The target is a bacterial DUF1330 domain-containing protein.

Target sequence: MPKGYIVAMYREVKDPKRLAAYAELAGQAIKEAGAKILVRGGRVKALESAVEERTVILEFPSFDAALEYFEGPSYQKALAALGEGAVVRELRAVEGVD

Starting minibinder: SEVSAEELEEVLEELEELEEEVEEEEEEEEDEEDYYDAFWILDQLMKVAKKEGKSLKKILKEFKELFSNLPKNNIEISLLIIERFKDFLKELAQ

The predicted pose of the binder on its target:
Amino acid sequence: MPKGYIVAMYREVKDPKRLAAYAELAGQAIKEAGAKILVRGGRVKALESAVEERTVILEFPSFDAALEYFEGPSYQKALAALGEGAVVRELRAVEGVD
Amino acid sequence: SEVSAEELEEVLEELEELEEEVEEEEEEEEDEEDYYDAFWILDQLMKVAKKEGKSLKKILKEFKELFSNLPKNNIEISLLIIERFKDFLKELAQ
């Protein structure tokens, strides 16, 4: 069964205080989902049209499990704490290969 | 940026009180994974504060709010976070 991934590519942090509140709650949601952290805080090099800011990659047992994490009450509570405008980022779920 | 020696001293005393509160807590859990983001987020707070020219009191208030949202299960890492923030304030006063 193909794995699922959540990929977050940050562009800017405007409100670090709310980011901290989000990060604690999101960390709890990650543990609840049993996600494997593949990338978190490693070096970033902009190769084409990218911004040199933090990338996070989480691995889940399936694409549907990644969506369940995102839509689940624990992660949604983290998003509420983050609020609109605290960060600028691209966030997506993507299915891997078998 | 322009910072009075008296304002810096006052803010540093508040941080030393926070350090004492941290040292009085008893934690035995080891989970450094909970701190993956802490230094990154602290660095973002310092970056925004410098870019926007915030006052020391505003920066301290925002740091305390950030710090209250960090895990409390590793006293040594908590103290390192405070120490990095104190160094930043001293650099601003230069």

All structures and outcomes here are computed predictions, and none has been measured.

## Variant 1: L70M

Binder residue L70 sits in a loop and has no steady contact with the target. The L70M variant brings no predicted gain or loss, so the parent stays.

Methionine makes no steady contact either, which probably explains the tie. Elsewhere, binder Y36 picks up target I37, while binder N69 lets go of target A20.

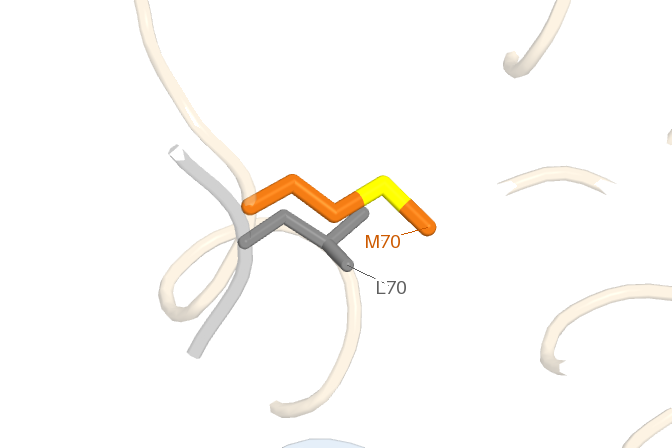
L70M, with no target residue close enough to draw; close-ups show the old side chain in gray, the new one in orange and target residues in blue. Throughout, dashed lines are the polar contacts of just the one model drawn; the discussion ignores those that don't recur across predictions.

## Variant 2: K51N

K51, in the binder's second helix, only grazes target E12. Variant K51N is predicted to preserve affinity and is not carried forward.

Asparagine has no lasting contact, and the salt bridge from binder D31 to target K31 disappears. Neither that bridge nor the lysine's glancing touch seems to contribute much.

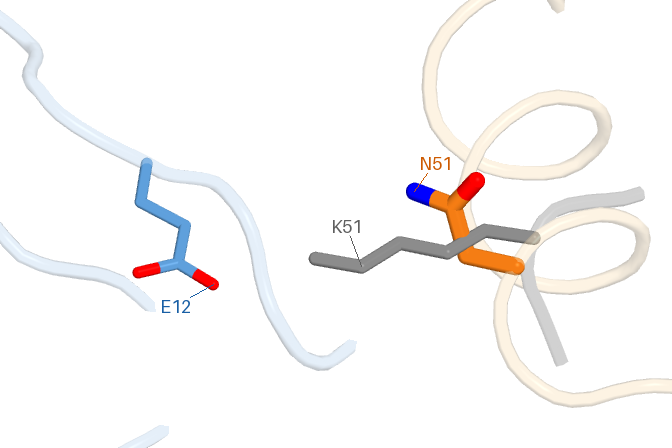
K51N beside target E12.

## Variant 3: V48I

Also in the second helix, V48 rests against target P16. For the V48I variant, the model predicts better binding, and it becomes the parent.

Isoleucine keeps P16 and reaches target K14 as well. In the binder's third helix, L66 now meets target P16 and K17, and N69 hydrogen-bonds to the K17 backbone. The extra carbon probably fills space beside the proline while preserving valine's branched, nonpolar character.

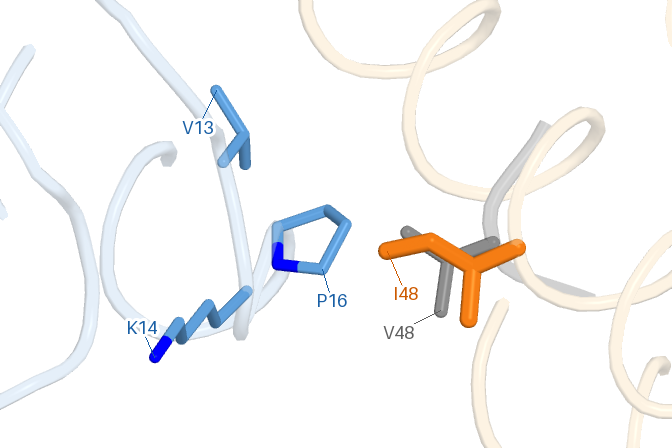
V48I with target V13, K14 and P16.

## Variant 4: E65F

E65, in the binder's third helix, lies against target K17. With E65F installed, the design is expected to be an inferior binder, and the replacement is discarded.

Phenylalanine still touches K17, but the contacts that binder L66 and N69 just gained are gone. The bulky ring may nudge this helix out of its close fit.

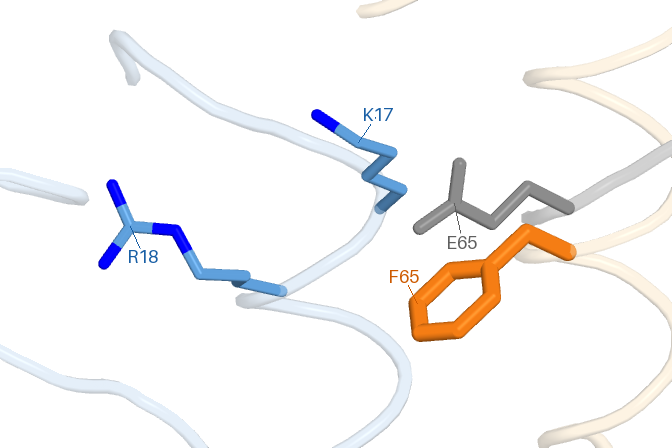
E65F with target K17 and R18.

## Variant 5: W40F

From the second helix, binder W40 spreads across target Y10, V13, L19 and R54. The W40F variant is one to drop, with far weaker predicted binding.

Phenylalanine retains three of those partners but loses Y10. Binder D31 also loses its salt bridge, and binder L66 its packing. A single ring is apparently too small for the largely nonpolar patch that tryptophan's two fused rings cover.

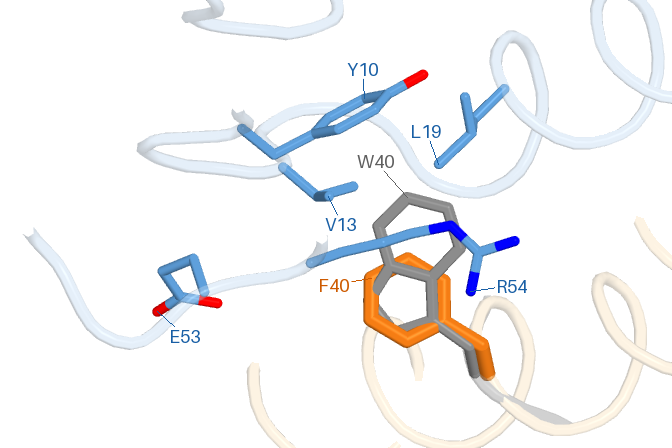
W40F with target Y10, V13, L19, E53 and R54.

## Variant 6: N69H

Binder N69, in the third helix, sits against target A20 and A21 and hydrogen-bonds to the backbone of target K17. Variant N69H is predicted to enhance affinity, so it joins V48I in the new parent.

Histidine keeps both alanines and trades the backbone bond for a hydrogen bond to target E24. Its ring likely suits this spot by offering a flat face to the small methyl groups and a polar edge to the glutamate. The gain comes even though binder L66 loosens from target P16 and K17.

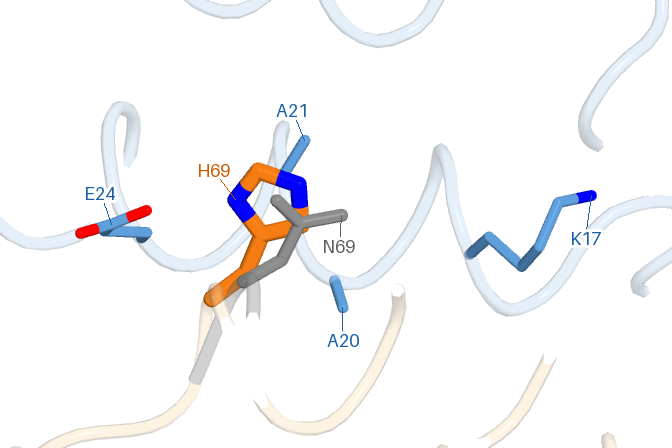
N69H with target K17, A20, A21 and E24.

## Variant 7: L66M

In this parent, binder L66 only brushes target P16 and A20. The L66M interface is modelled as binding no differently, and leucine stays.

Methionine lightly touches the same pair, plus target K17. One sizeable nonpolar side chain seems able to stand in for another here.

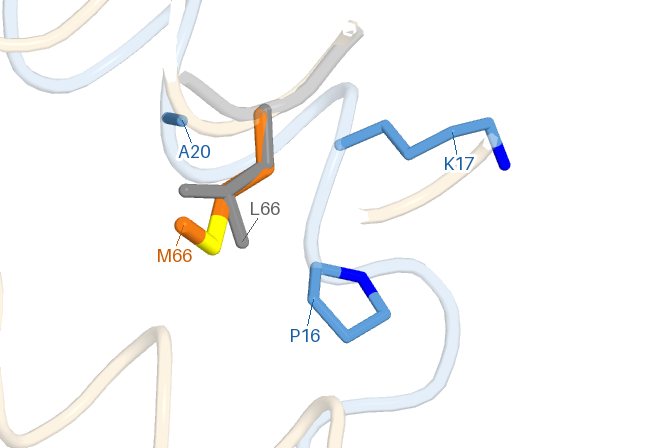
L66M with target P16, K17 and A20.

## Variant 8: E65A

Binder E65 still leans on target K17. With E65A installed, the prediction is for an equivalent binder, leaving the parent unchanged.

Alanine also touches K17. Binder E62 now forms a salt bridge with that lysine, though it also comes near the like charge of target D15. Position 65 evidently can do without its charge, which suggests that phenylalanine's trouble was bulk.

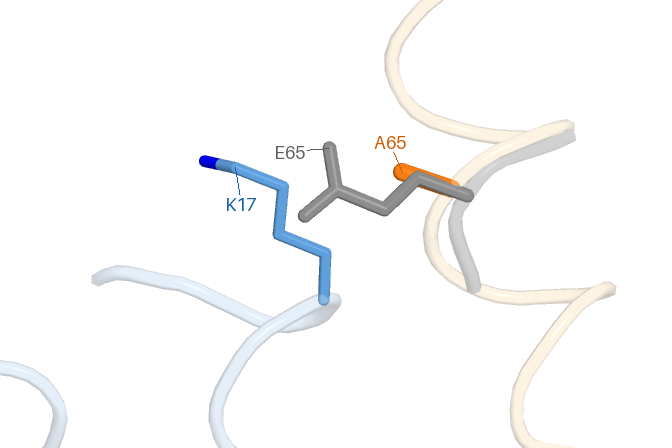
E65A beside target K17.

## Variant 9: E62Q

E62, a turn earlier in the binder's third helix, also rests on target K17. The E62Q variant is computed to neither gain nor lose, and it is set aside.

Glutamine keeps the contact. It is polar and shaped much like glutamate, so the negative charge appears dispensable here too.

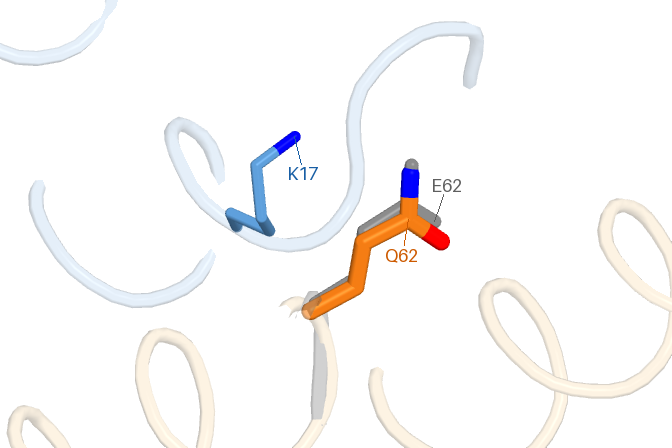
E62Q beside target K17.

## Variant 10: E62Y

This replacement puts an aromatic ring where binder E62 meets target K17. Variant E62Y is predicted to lower affinity, and the parent is retained.

Tyrosine still lies against K17, and binder L66 even regains target P16, so the contacts alone do not explain the decline. A large, rigid ring may accommodate the lysine less well than a flexible polar chain does.

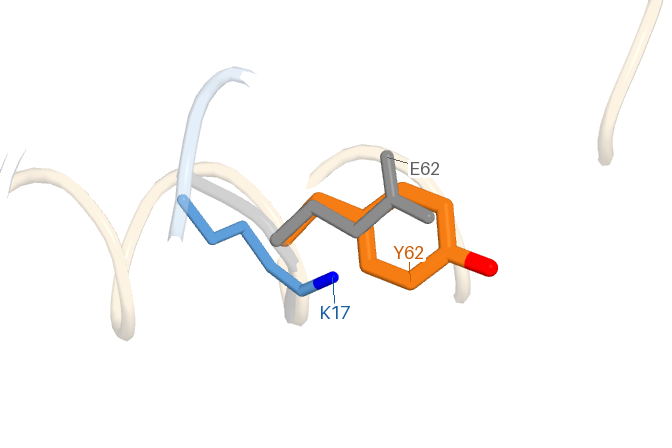
E62Y beside target K17.

## Variant 11: L45R

L45, in the binder's second helix, presses against target P16. For the L45R variant, predicted binding is far worse, and the replacement is rejected.

The model finds no reliable bound arrangement, so there are no new contacts to read. Binder I41, Q44, L45 and I48 all surround P16 in the parent, and a long, charged arginine is plausibly hard to fit into that mostly nonpolar cluster.

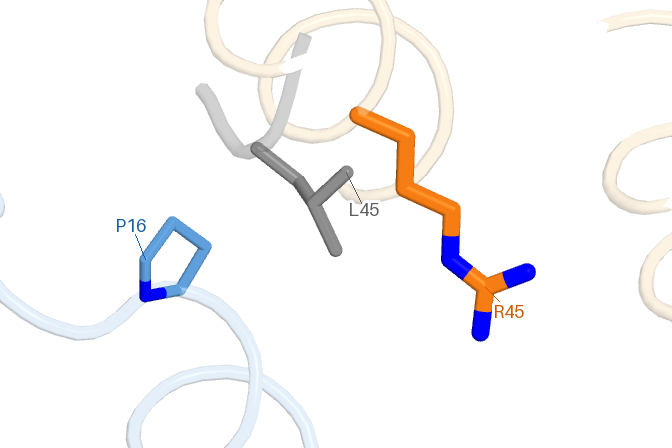
L45R beside target P16.

## Variant 12: E62L

Binder E62, the neighbor of target K17, now becomes leucine. With E62L installed, the design is expected to be a poorer binder, so glutamate remains.

Leucine makes no steady contact with the target. Taken with the glutamine and tyrosine results, this suggests that position 62 prefers a flexible side chain with a polar tip.

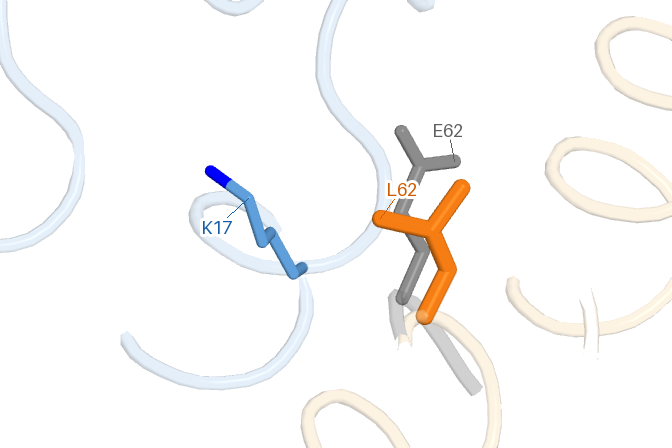
E62L beside target K17.

## Variant 13: Q44A

Binder Q44, a helical turn from W40, lies across target V13 and P16. The Q44A variant is predicted to bind far worse and is dropped.

Alanine touches the same two residues, but its neighbors rearrange. Binder W40 leaves target Y10 and L19 and hydrogen-bonds to the backbone of target G41. Binder Y36 also moves against G41, losing its backbone hydrogen bond with target R54, while binder D37 settles against target R40. Glutamine's length may be what holds the helix in position and keeps the tryptophan on its patch.

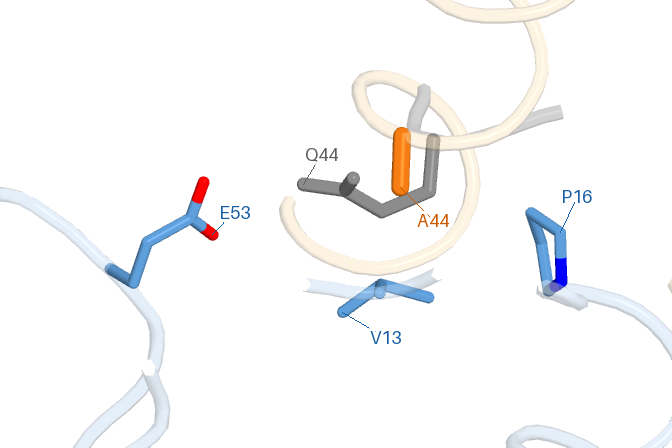
Q44A with target V13, P16 and E53.

## Variant 14: W40Q

Binder W40, which covers target Y10, V13, L19 and R54, now gives way to a polar side chain. Variant W40Q has lower predicted affinity, and tryptophan stays.

Glutamine abandons Y10, V13 and L19, instead lying against and hydrogen-bonding to target R54 and the G41 backbone. Binder E33 and D37 gain contacts with target R40, while binder Y36 loses its backbone bond with R54. The new polar contacts may explain why the decline is smaller than with phenylalanine, but they seem unable to replace tryptophan's broad coverage.

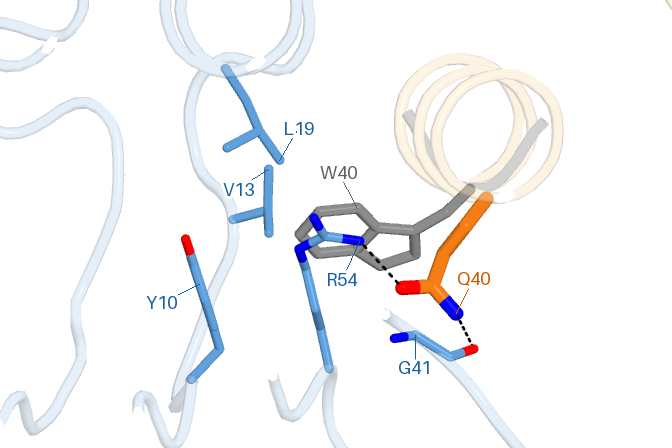
W40Q with target Y10, V13, L19, G41 and R54.

## Variant 15: L66T

Binder L66 has only its light contact with target P16 and A20. For the L66T variant, the interface is modelled as binding far worse, and the parent stands.

No dependable complex emerges, a result that such faint contacts do not explain. Threonine is shorter, more polar and less suited to helices than leucine or methionine, so it may undermine the third helix or its packing within the binder.

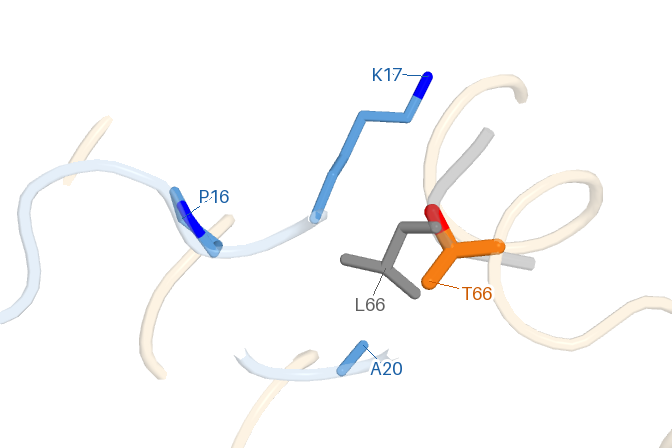
L66T with target P16, K17 and A20.

## Variant 16: Y36D

In the binder's second helix, Y36 rests on target I37 and R40 and makes a backbone hydrogen bond with target R54. With Y36D installed, the design is predicted to be an equivalent binder, so the replacement is not adopted.

Aspartate gives up those contacts for a salt bridge with R54. Near the target's arginines, charge pairing appears to be a fair trade for aromatic packing.

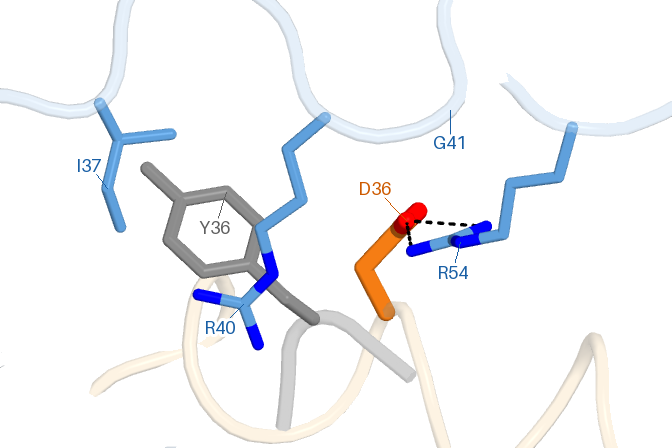
Y36D with target I37, R40, G41 and R54.

## The resulting design

The best design carries V48I and N69H. It has a confidently modelled interface and is predicted to bind far better than the starting minibinder.

Final sequence: SEVSAEELEEVLEELEELEEEVEEEEEEEEDEEDYYDAFWILDQLMKIAKKEGKSLKKILKEFKELFSHLPKNNIEISLLIIERFKDFLKELAQ

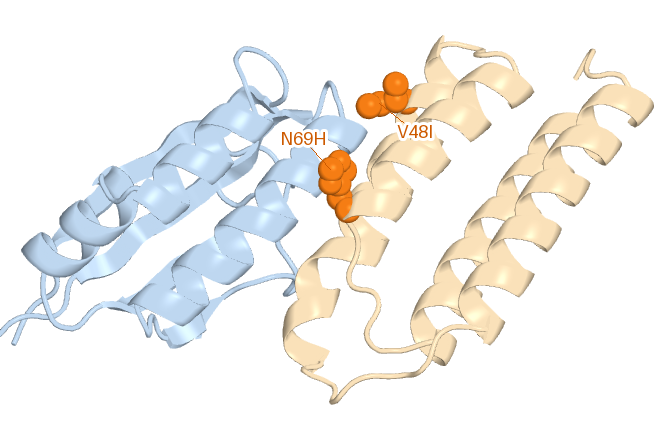
The final complex, with the target in pale blue, the binder in pale orange and side chains that differ from the start as orange spheres.

## What this target wants

The predictions favor a nonpolar center built on the binder's second helix: tryptophan at 40 over target Y10, V13, L19 and R54, with glutamine at 44, leucine at 45 and isoleucine at 48 around target P16. Binder I41 joins this cluster, and binder D31, D34 and D37 form salt bridges with target K31, R40 and R54, though none of these four was varied.

On the third helix, the predictions favor histidine at 69 to span target A20, A21 and E24, leucine or methionine at 66, and glutamate or glutamine at 62. Position 65 accepts glutamate or alanine, and positions 36, 51 and 70 tolerate the replacements tried.

They argue against shrinking the side chains at 40 or 44, and against arginine at 45, threonine at 66, phenylalanine at 65, and tyrosine or leucine at 62.